A binder at this site had to solve a problem of mixed chemistry. The surface, on a VWFA domain-containing protein from the mussel Dreissena polymorpha, was built almost entirely from helices, with acidic and basic side chains lying among small polar ones and only a little exposed hydrocarbon. Such groups are well solvated, and covering them carries a cost that close packing or new hydrogen bonds must repay. The binder was a nanobody of 114 residues, numbered here sequentially along the chain, as is the target. All structures and effects on binding described below came from computation, and none from experiment.

Target sequence: MDLLVVTDLSASTTSAGLASVRTFLSEMVSRMSVNNRYTHVGNMAYARGVSTLMTLESGQFPDRVLRSLNSGFRISPFREVNTGFALHQACKVFTSYCRRHVEKRLLLITDEISSDTGLSRIQSEKLKAKGVRIIVIGSDVTEANQLASGPQYVFKINSYTNMPSLDAVLVAFK

Starting nanobody sequence: QVQLVESGGGLVQAGGSLRLSCAASGSISSIIRMGWYRQAPGKQRELVAAIFLSGYIKYADSVKGRFTLSRDNAKNTVYLQMNSLKPEDTAVYYCNVLSDDFYWGQGTQVTVSS

Predicted starting complex, target first:
Amino acid sequence: MDLLVVTDLSASTTSAGLASVRTFLSEMVSRMSVNNRYTHVGNMAYARGVSTLMTLESGQFPDRVLRSLNSGFRISPFREVNTGFALHQACKVFTSYCRRHVEKRLLLITDEISSDTGLSRIQSEKLKAKGVRIIVIGSDVTEANQLASGPQYVFKINSYTNMPSLDAVLVAFK
Amino acid sequence: QVQLVESGGGLVQAGGSLRLSCAASGSISSIIRMGWYRQAPGKQRELVAAIFLSGYIKYADSVKGRFTLSRDNAKNTVYLQMNSLKPEDTAVYYCNVLSDDFYWGQGTQVTVSS
């Protein structure tokens, strides 16, 4: 599969929360078959803007993916949570920078409601129309249900310090 | 910011055992994963075994059942018990720590003679 991880690292993110998400994602990637044939993992962080920390193409190398989850994975000085803008950038990835005949997955991780809710809904529907399965780890259940590809792809959290069961999330990728 | 001290490599006959150790110091509160990579001549570096903060342990398929990774949290030390060693296990073994970046030991040679 082509998996794009999209993580909200807005200014409200705590150091403990960042560490918890790093640990969760690092173990998740390590339990996957990341190589040139099977899983490619891209990595984006966002707040007001979007940073691409790992492309899907380079995301065939598991050590590079792991490095991107730790170096450059930093709390933004901006409070805005522009999930819609991040999903817009993700649409570009799944249009032009992905493998054609593999399953497409997007993991959205956020502990706040989007600052750009209209755009987030529009871009999530465009991703779904491209065959991208959207999995949401989120704090706002109403928005998570709107963005995710179905209720089985919604994982509610209260904060980044209590991430969901990794086994449960891994089932969502199957 | 993480310093790694490795020990335990050497020459051993096939079927023998070695125990590698790696102690981490410095900025250790942010460590997510500790483990071992190896690189044989003419081959790419590969993961041998790693233990995550959760206690999850990943092994390379080639070493499952023969190698055991363990951690002493009080000493921030990992141990790789290598049993039933084969000539194919001959490599430089690198301690590795994942925190804010990858940190590497100097490497220790393991040579398994037939």

In the starting model, Ile32 of the binder's CDR1 and Phe52, Ser54, Tyr56 and Lys58 of CDR2 faced the target helix that carries Arg22 to Arg31. CDR3 met a second helical stretch, from Asp63 to Ser71. There, binder Leu98 and Phe102 supplied packing, Asp100 made a backbone-to-backbone hydrogen bond with target Ser71, and Asp101 formed a salt bridge with target Arg67. Framework Tyr37 was hydrogen-bonded to target Asp63. Each round made one swap in the working design, meaning the best design up to that point, and was judged against it.

## Round 1: F52L

The F52L swap in CDR2 was predicted to be deleterious. The binder's Phe52 had rested against Ser26, Glu27 and Ser30 of the target, and with leucine the complex could not be modelled reliably. Leucine is hydrophobic but smaller and branched, which suggested that nonpolar character alone could not replace the fit of the flat phenyl ring. Phe52 was kept.

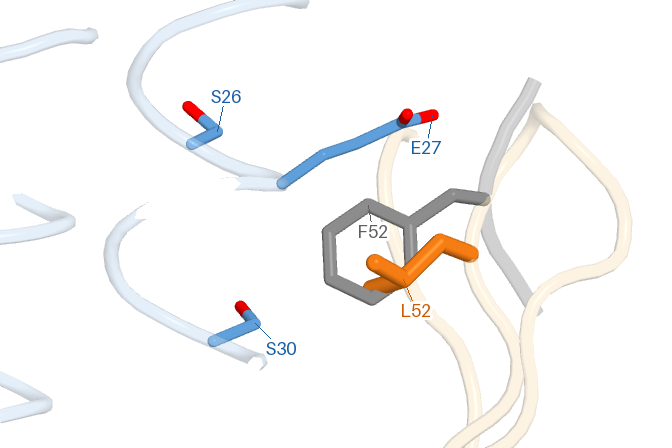
The F52L swap beside target Ser26, Glu27 and Ser30, with the old side chain in gray, the new one in orange and target residues in blue. Throughout, dashed lines are the polar contacts of just the one model drawn; some don't hold up in repeat predictions, and the text doesn't count them.

## Round 2: F52S

F52S was predicted to diminish binding. No dependable binding arrangement emerged for the variant. A serine hydroxyl could in principle pair with target Ser26, Glu27 or Ser30, but so short a side chain probably left bare most of the surface that the ring had covered. The swap was discarded.

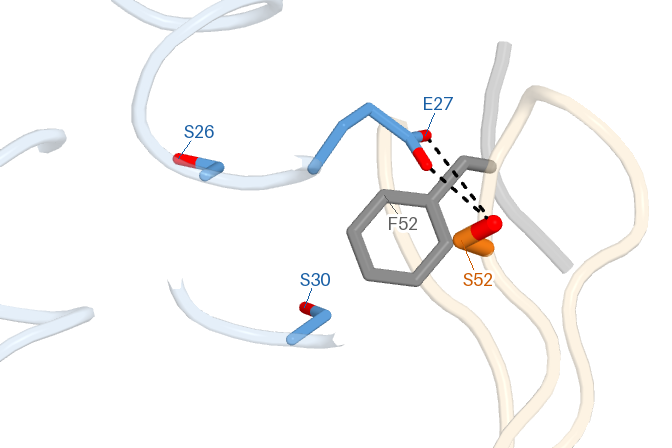
The F52S swap, shown with target Ser26, Glu27 and Ser30.

## Round 3: S54R

For S54R, also in CDR2, the predicted effect was negative. Binder Ser54 had formed a hydrogen bond with target Glu27, whereas the arginine variant had no well-defined position on the target. Although arginine complements glutamate in charge, its long side chain may have been unable to fit where a compact hydroxyl had reached the carboxylate. Ser54 remained.

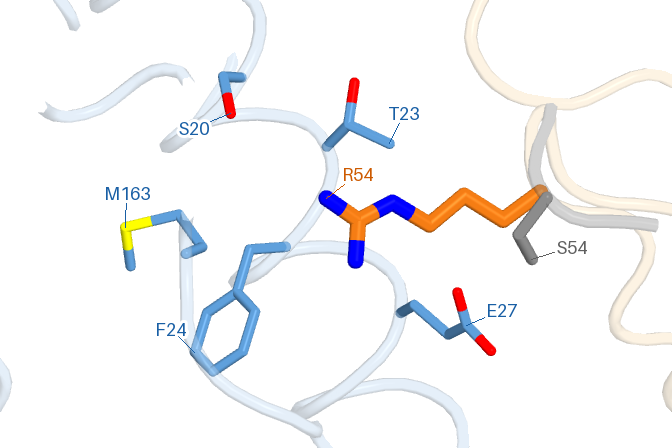
The S54R swap among target Ser20, Thr23, Phe24, Glu27 and Met163.

## Round 4: Y56P

Y56P was predicted to be strongly deleterious. The ring of Tyr56, in CDR2, had lain against target Glu27 and Arg31, and the proline variant could not be placed with confidence. A tyrosine ring offers a broad face to the long side chains of such charged residues. Proline removed that face and also a backbone NH, and either loss could have contributed. The working design was unchanged.

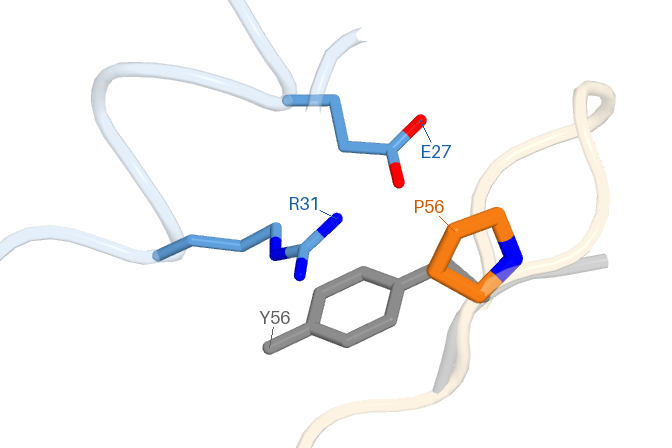
The Y56P variant laid onto the earlier design's pose, with target Glu27 and Arg31.

## Round 5: I32V

The CDR1 swap I32V was predicted to boost binding. Binder Ile32 had packed against target Arg22 and Thr23, while valine only grazed Thr23, Ser26 and Asn70. At the same time, the binder's Leu53 gained contact with Thr23. Valine keeps the branching of isoleucine with one carbon fewer, and the trimming may have let CDR2 settle closer to the helix. Val32 entered the working design.

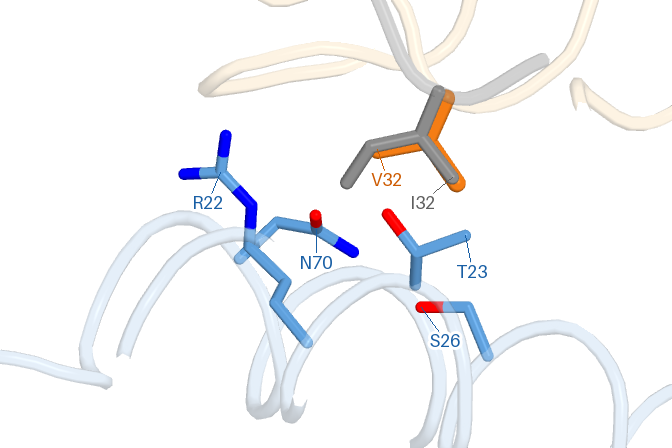
The I32V swap, shown with target Arg22, Thr23, Ser26 and Asn70.

## Round 6: S30I

S30I, at the binder's own Ser30 in CDR1, was predicted to diminish binding sharply. The serine had made no lasting contact with the target, yet isoleucine left the binding mode unresolved. Lost contacts therefore did not explain the result, though a bulky, branched residue might have altered the shape of the loop. The serine was retained.

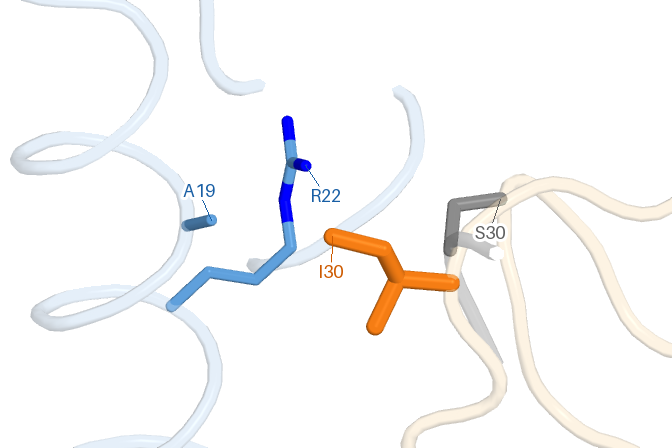
The binder's S30I swap, shown with target Ala19 and Arg22.

## Round 7: L53P

The predicted effect of L53P in CDR2 was large and positive. Leucine and proline both sat against target Thr23, so a change of partners did not account for the gain. Proline restricts the backbone, and it may have held the loop in a shape suited to the helix while still offering a small nonpolar surface to the threonine. Pro53 was carried forward alongside Val32.

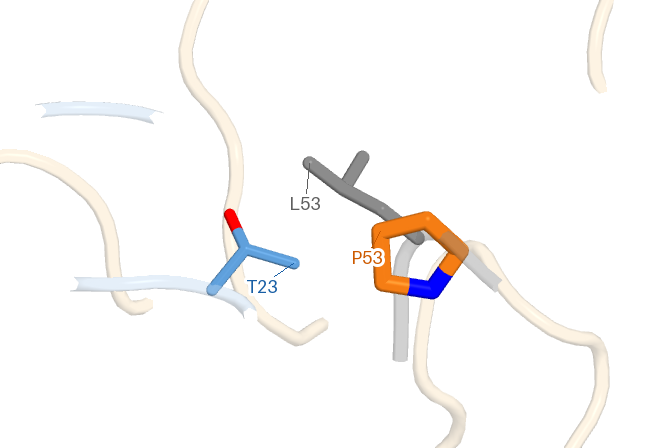
The L53P swap next to target Thr23.

## Round 8: L98H

In CDR3, L98H was predicted to be highly deleterious. Binder Leu98 had been in contact with target Leu66 and Asn70, and the histidine variant yielded no trustworthy model of the complex. Leu66 was one of the few hydrophobic groups at the site and a natural partner for another leucine. A polar, rigid imidazole was probably a poorer match in both chemistry and shape. Leu98 stayed.

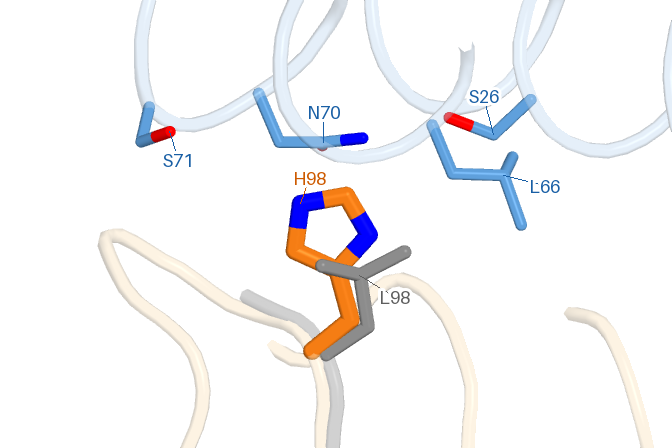
The L98H variant laid onto the earlier design's pose, with target Ser26, Leu66, Asn70 and Ser71.

## Round 9: F52K

F52K was predicted to diminish binding greatly. The phenyl ring's contacts with target Ser26, Glu27 and Ser30 gave way to a complex of uncertain geometry. Lysine might have paired with Glu27, but a flexible chain with a charged tip apparently could not stand in for a rigid nonpolar surface. The swap was not adopted.

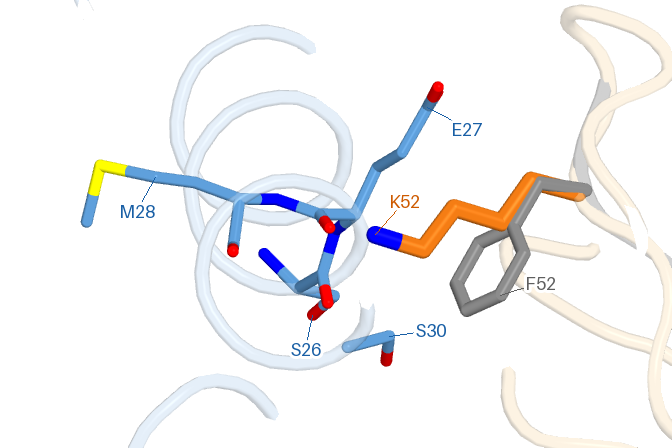
The F52K variant laid onto the earlier design's pose, with target Ser26, Glu27, Met28 and Ser30.

## Round 10: P53Q

For P53Q, the predicted effect was strongly negative. Where binder Pro53 had packed against target Thr23, glutamine made only a glancing contact, and the neighbouring Phe52 lost its contact with target Ser26. This spread beyond the swapped residue was consistent with proline helping to position the loop, a role that neither flexible glutamine nor the original leucine would fill as well. Pro53 was kept.

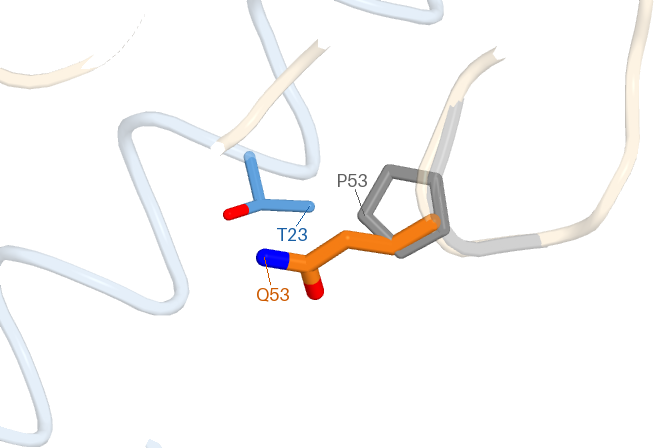
The P53Q swap next to target Thr23.

## Round 11: F52P

F52P was predicted to be severely deleterious. The variant had no reliable placement on the target. Proline's small ring folds back onto the backbone and presumably could not span target Ser26, Glu27 and Ser30 as phenylalanine had. It also put two prolines in succession, which may have distorted CDR2. The working design retained Phe52.

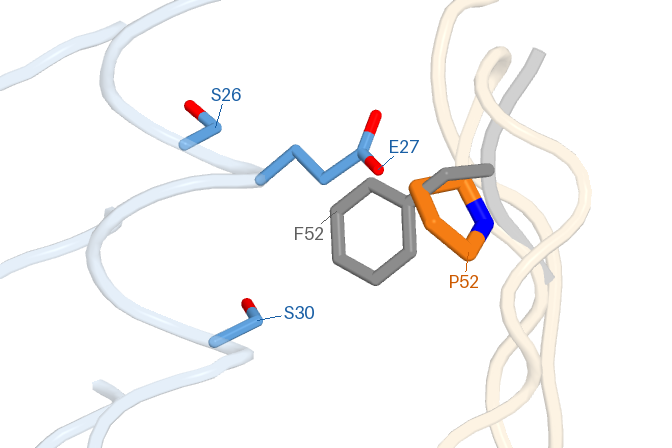
The F52P variant laid onto the earlier design's pose, with target Ser26, Glu27 and Ser30.

## Round 12: F52Y

The F52Y swap was predicted to diminish binding by a wide margin. Tyrosine preserved the packing against target Ser26, Glu27 and Ser30 and added a hydrogen bond to that serine, so the contacts alone did not explain the loss. The extra hydroxyl may have crowded a close fit, or cost more to strip of water than its new bond returned. Aromaticity was evidently not enough, and the swap was dropped.

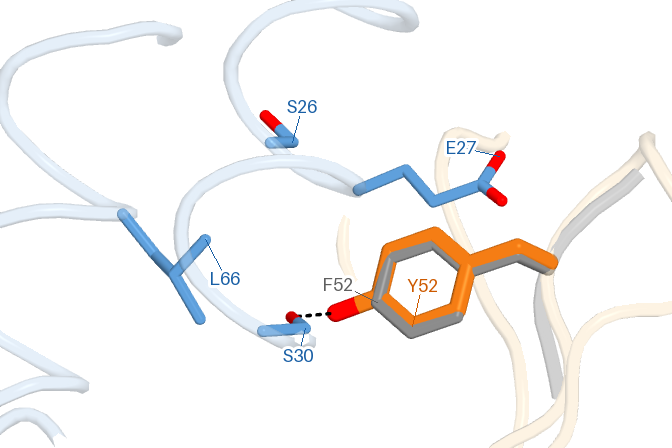
The F52Y swap among target Ser26, Glu27, Ser30 and Leu66.

## Round 13: S99K

S99K in CDR3 was predicted to be beneficial. Serine and lysine each did no more than brush target Asn70, leaving the gain without an explanation in direct contacts. The added positive charge beside the binder's Asp100 and Asp101 might have influenced the loop's conformation or its overall electrostatics. Lys99 joined Val32 and Pro53 in the working design.

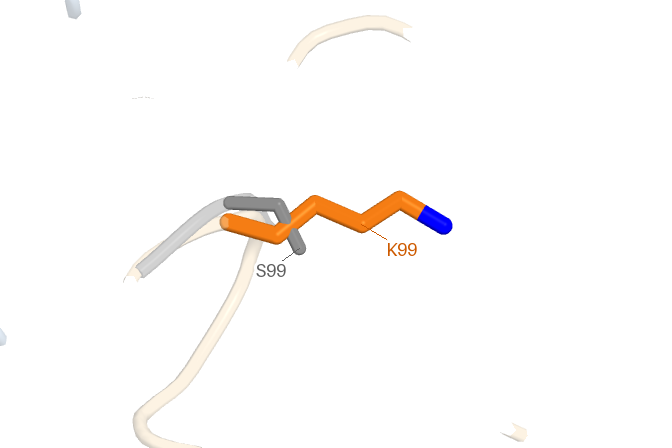
The S99K swap, with no target residue near enough to be drawn.

## Round 14: F52N

The predicted effect of F52N was negative and large. With asparagine, the binder could not be confidently positioned on the target. Its short polar amide probably covered little of target Ser26, Glu27 and Ser30. Taken with the earlier swaps here, this suggested a need for the particular size, shape and nonpolar character of phenylalanine, which stayed in place.

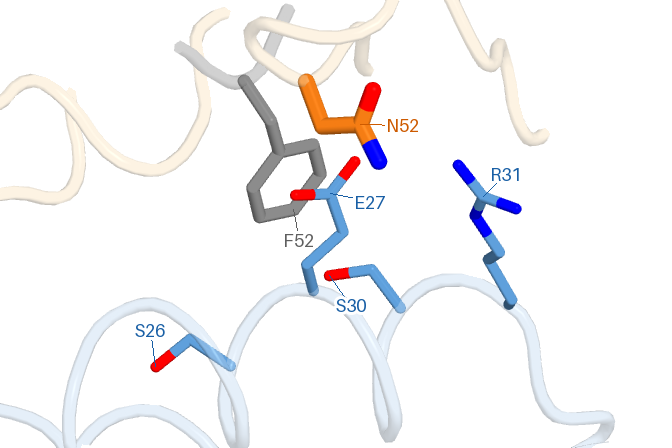
The F52N swap, shown with target Ser26, Glu27, Ser30 and Arg31.

## Round 15: F102I

F102I in CDR3 was predicted to diminish binding substantially. Binder Phe102 had spanned target Asp63, Leu66 and Arg67, whereas isoleucine reached only Arg67. The binder's Val32 gained packing against target Thr23, but this did not compensate. The broad ring seemed necessary to cover successive turns of the helix, including the hydrophobic Leu66. Phe102 was retained.

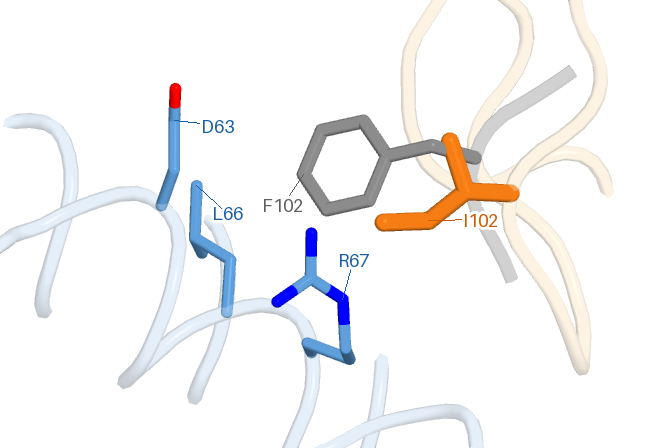
The F102I swap beside target Asp63, Leu66 and Arg67.

## Round 16: K58N

K58N in CDR2 was predicted to be roughly neutral. Binder Lys58 had lain against target Ser30 and formed a hydrogen bond with its backbone, while the shorter asparagine only skimmed that residue. The bond thus appeared to contribute little, perhaps because water could readily replace it. With no clear gain from the swap, Lys58 remained.

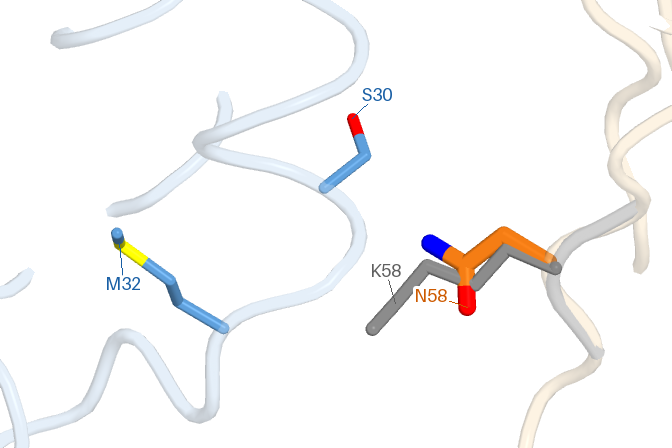
The K58N swap near target Ser30 and Met32.

## Round 17: Y56R

Y56R was predicted to be strongly deleterious. Binder Tyr56 had covered target Glu27 and Arg31, and the arginine variant gave no credible model of the bound state. A positive charge could attract Glu27 but would also repel Arg31. Since proline had been unfavorable too, loss of the aromatic face was the simplest shared explanation. Tyr56 was kept.

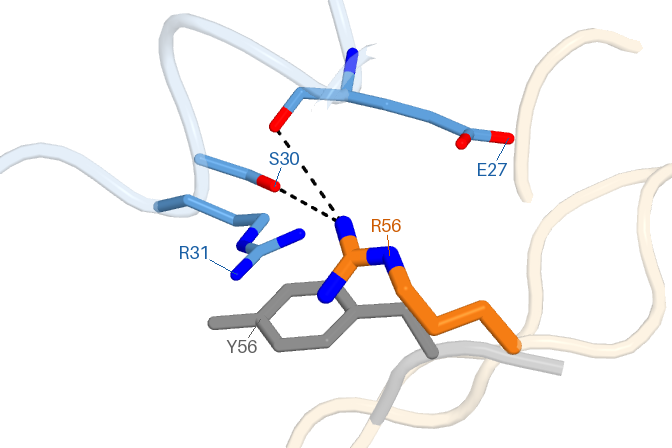
The Y56R swap, shown with target Glu27, Ser30 and Arg31.

## The final design and the target's preferences

The best design overall combined I32V, L53P and S99K. It was predicted to bind far better than the starting nanobody, and its interface was modelled with confidence.

Final nanobody sequence: QVQLVESGGGLVQAGGSLRLSCAASGSISSIVRMGWYRQAPGKQRELVAAIFPSGYIKYADSVKGRFTLSRDNAKNTVYLQMNSLKPEDTAVYYCNVLKDDFYWGQGTQVTVSS

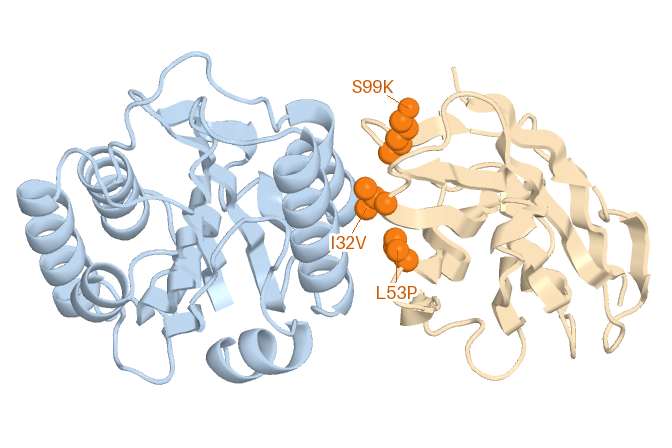
The whole final complex, with the target in pale blue, the binder in pale orange and the side chains that differ from the start as orange spheres.

The predictions favored a binder that laid uncharged side chains closely over both target helices. In CDR2, this meant phenylalanine at position 52 over target Ser26, Glu27 and Ser30, proline at 53 against Thr23, a small hydrogen-bond donor at 54 for Glu27, and a tyrosine ring at 56 across Glu27 and Arg31. In CDR3, it meant leucine at 98 and phenylalanine at 102, both meeting target Leu66. The polar links made by binder Tyr37, Asp100 and Asp101 persisted in the final model, but these residues were never varied, so their weight was unknown.

Among the binder's lightly engaged positions, the predictions preferred valine to isoleucine at 32 and lysine to serine at 99, while 58 accepted either lysine or asparagine. They argued against isoleucine at binder position 30, glutamine at 53, histidine at 98, shrinking the rings at 52, 56 or 102, and even adding a hydroxyl to Phe52. They also disfavored long basic side chains at 52, 54 or 56, despite the nearby target Glu27, which suggested that fit to the helix mattered more here than an opposite charge.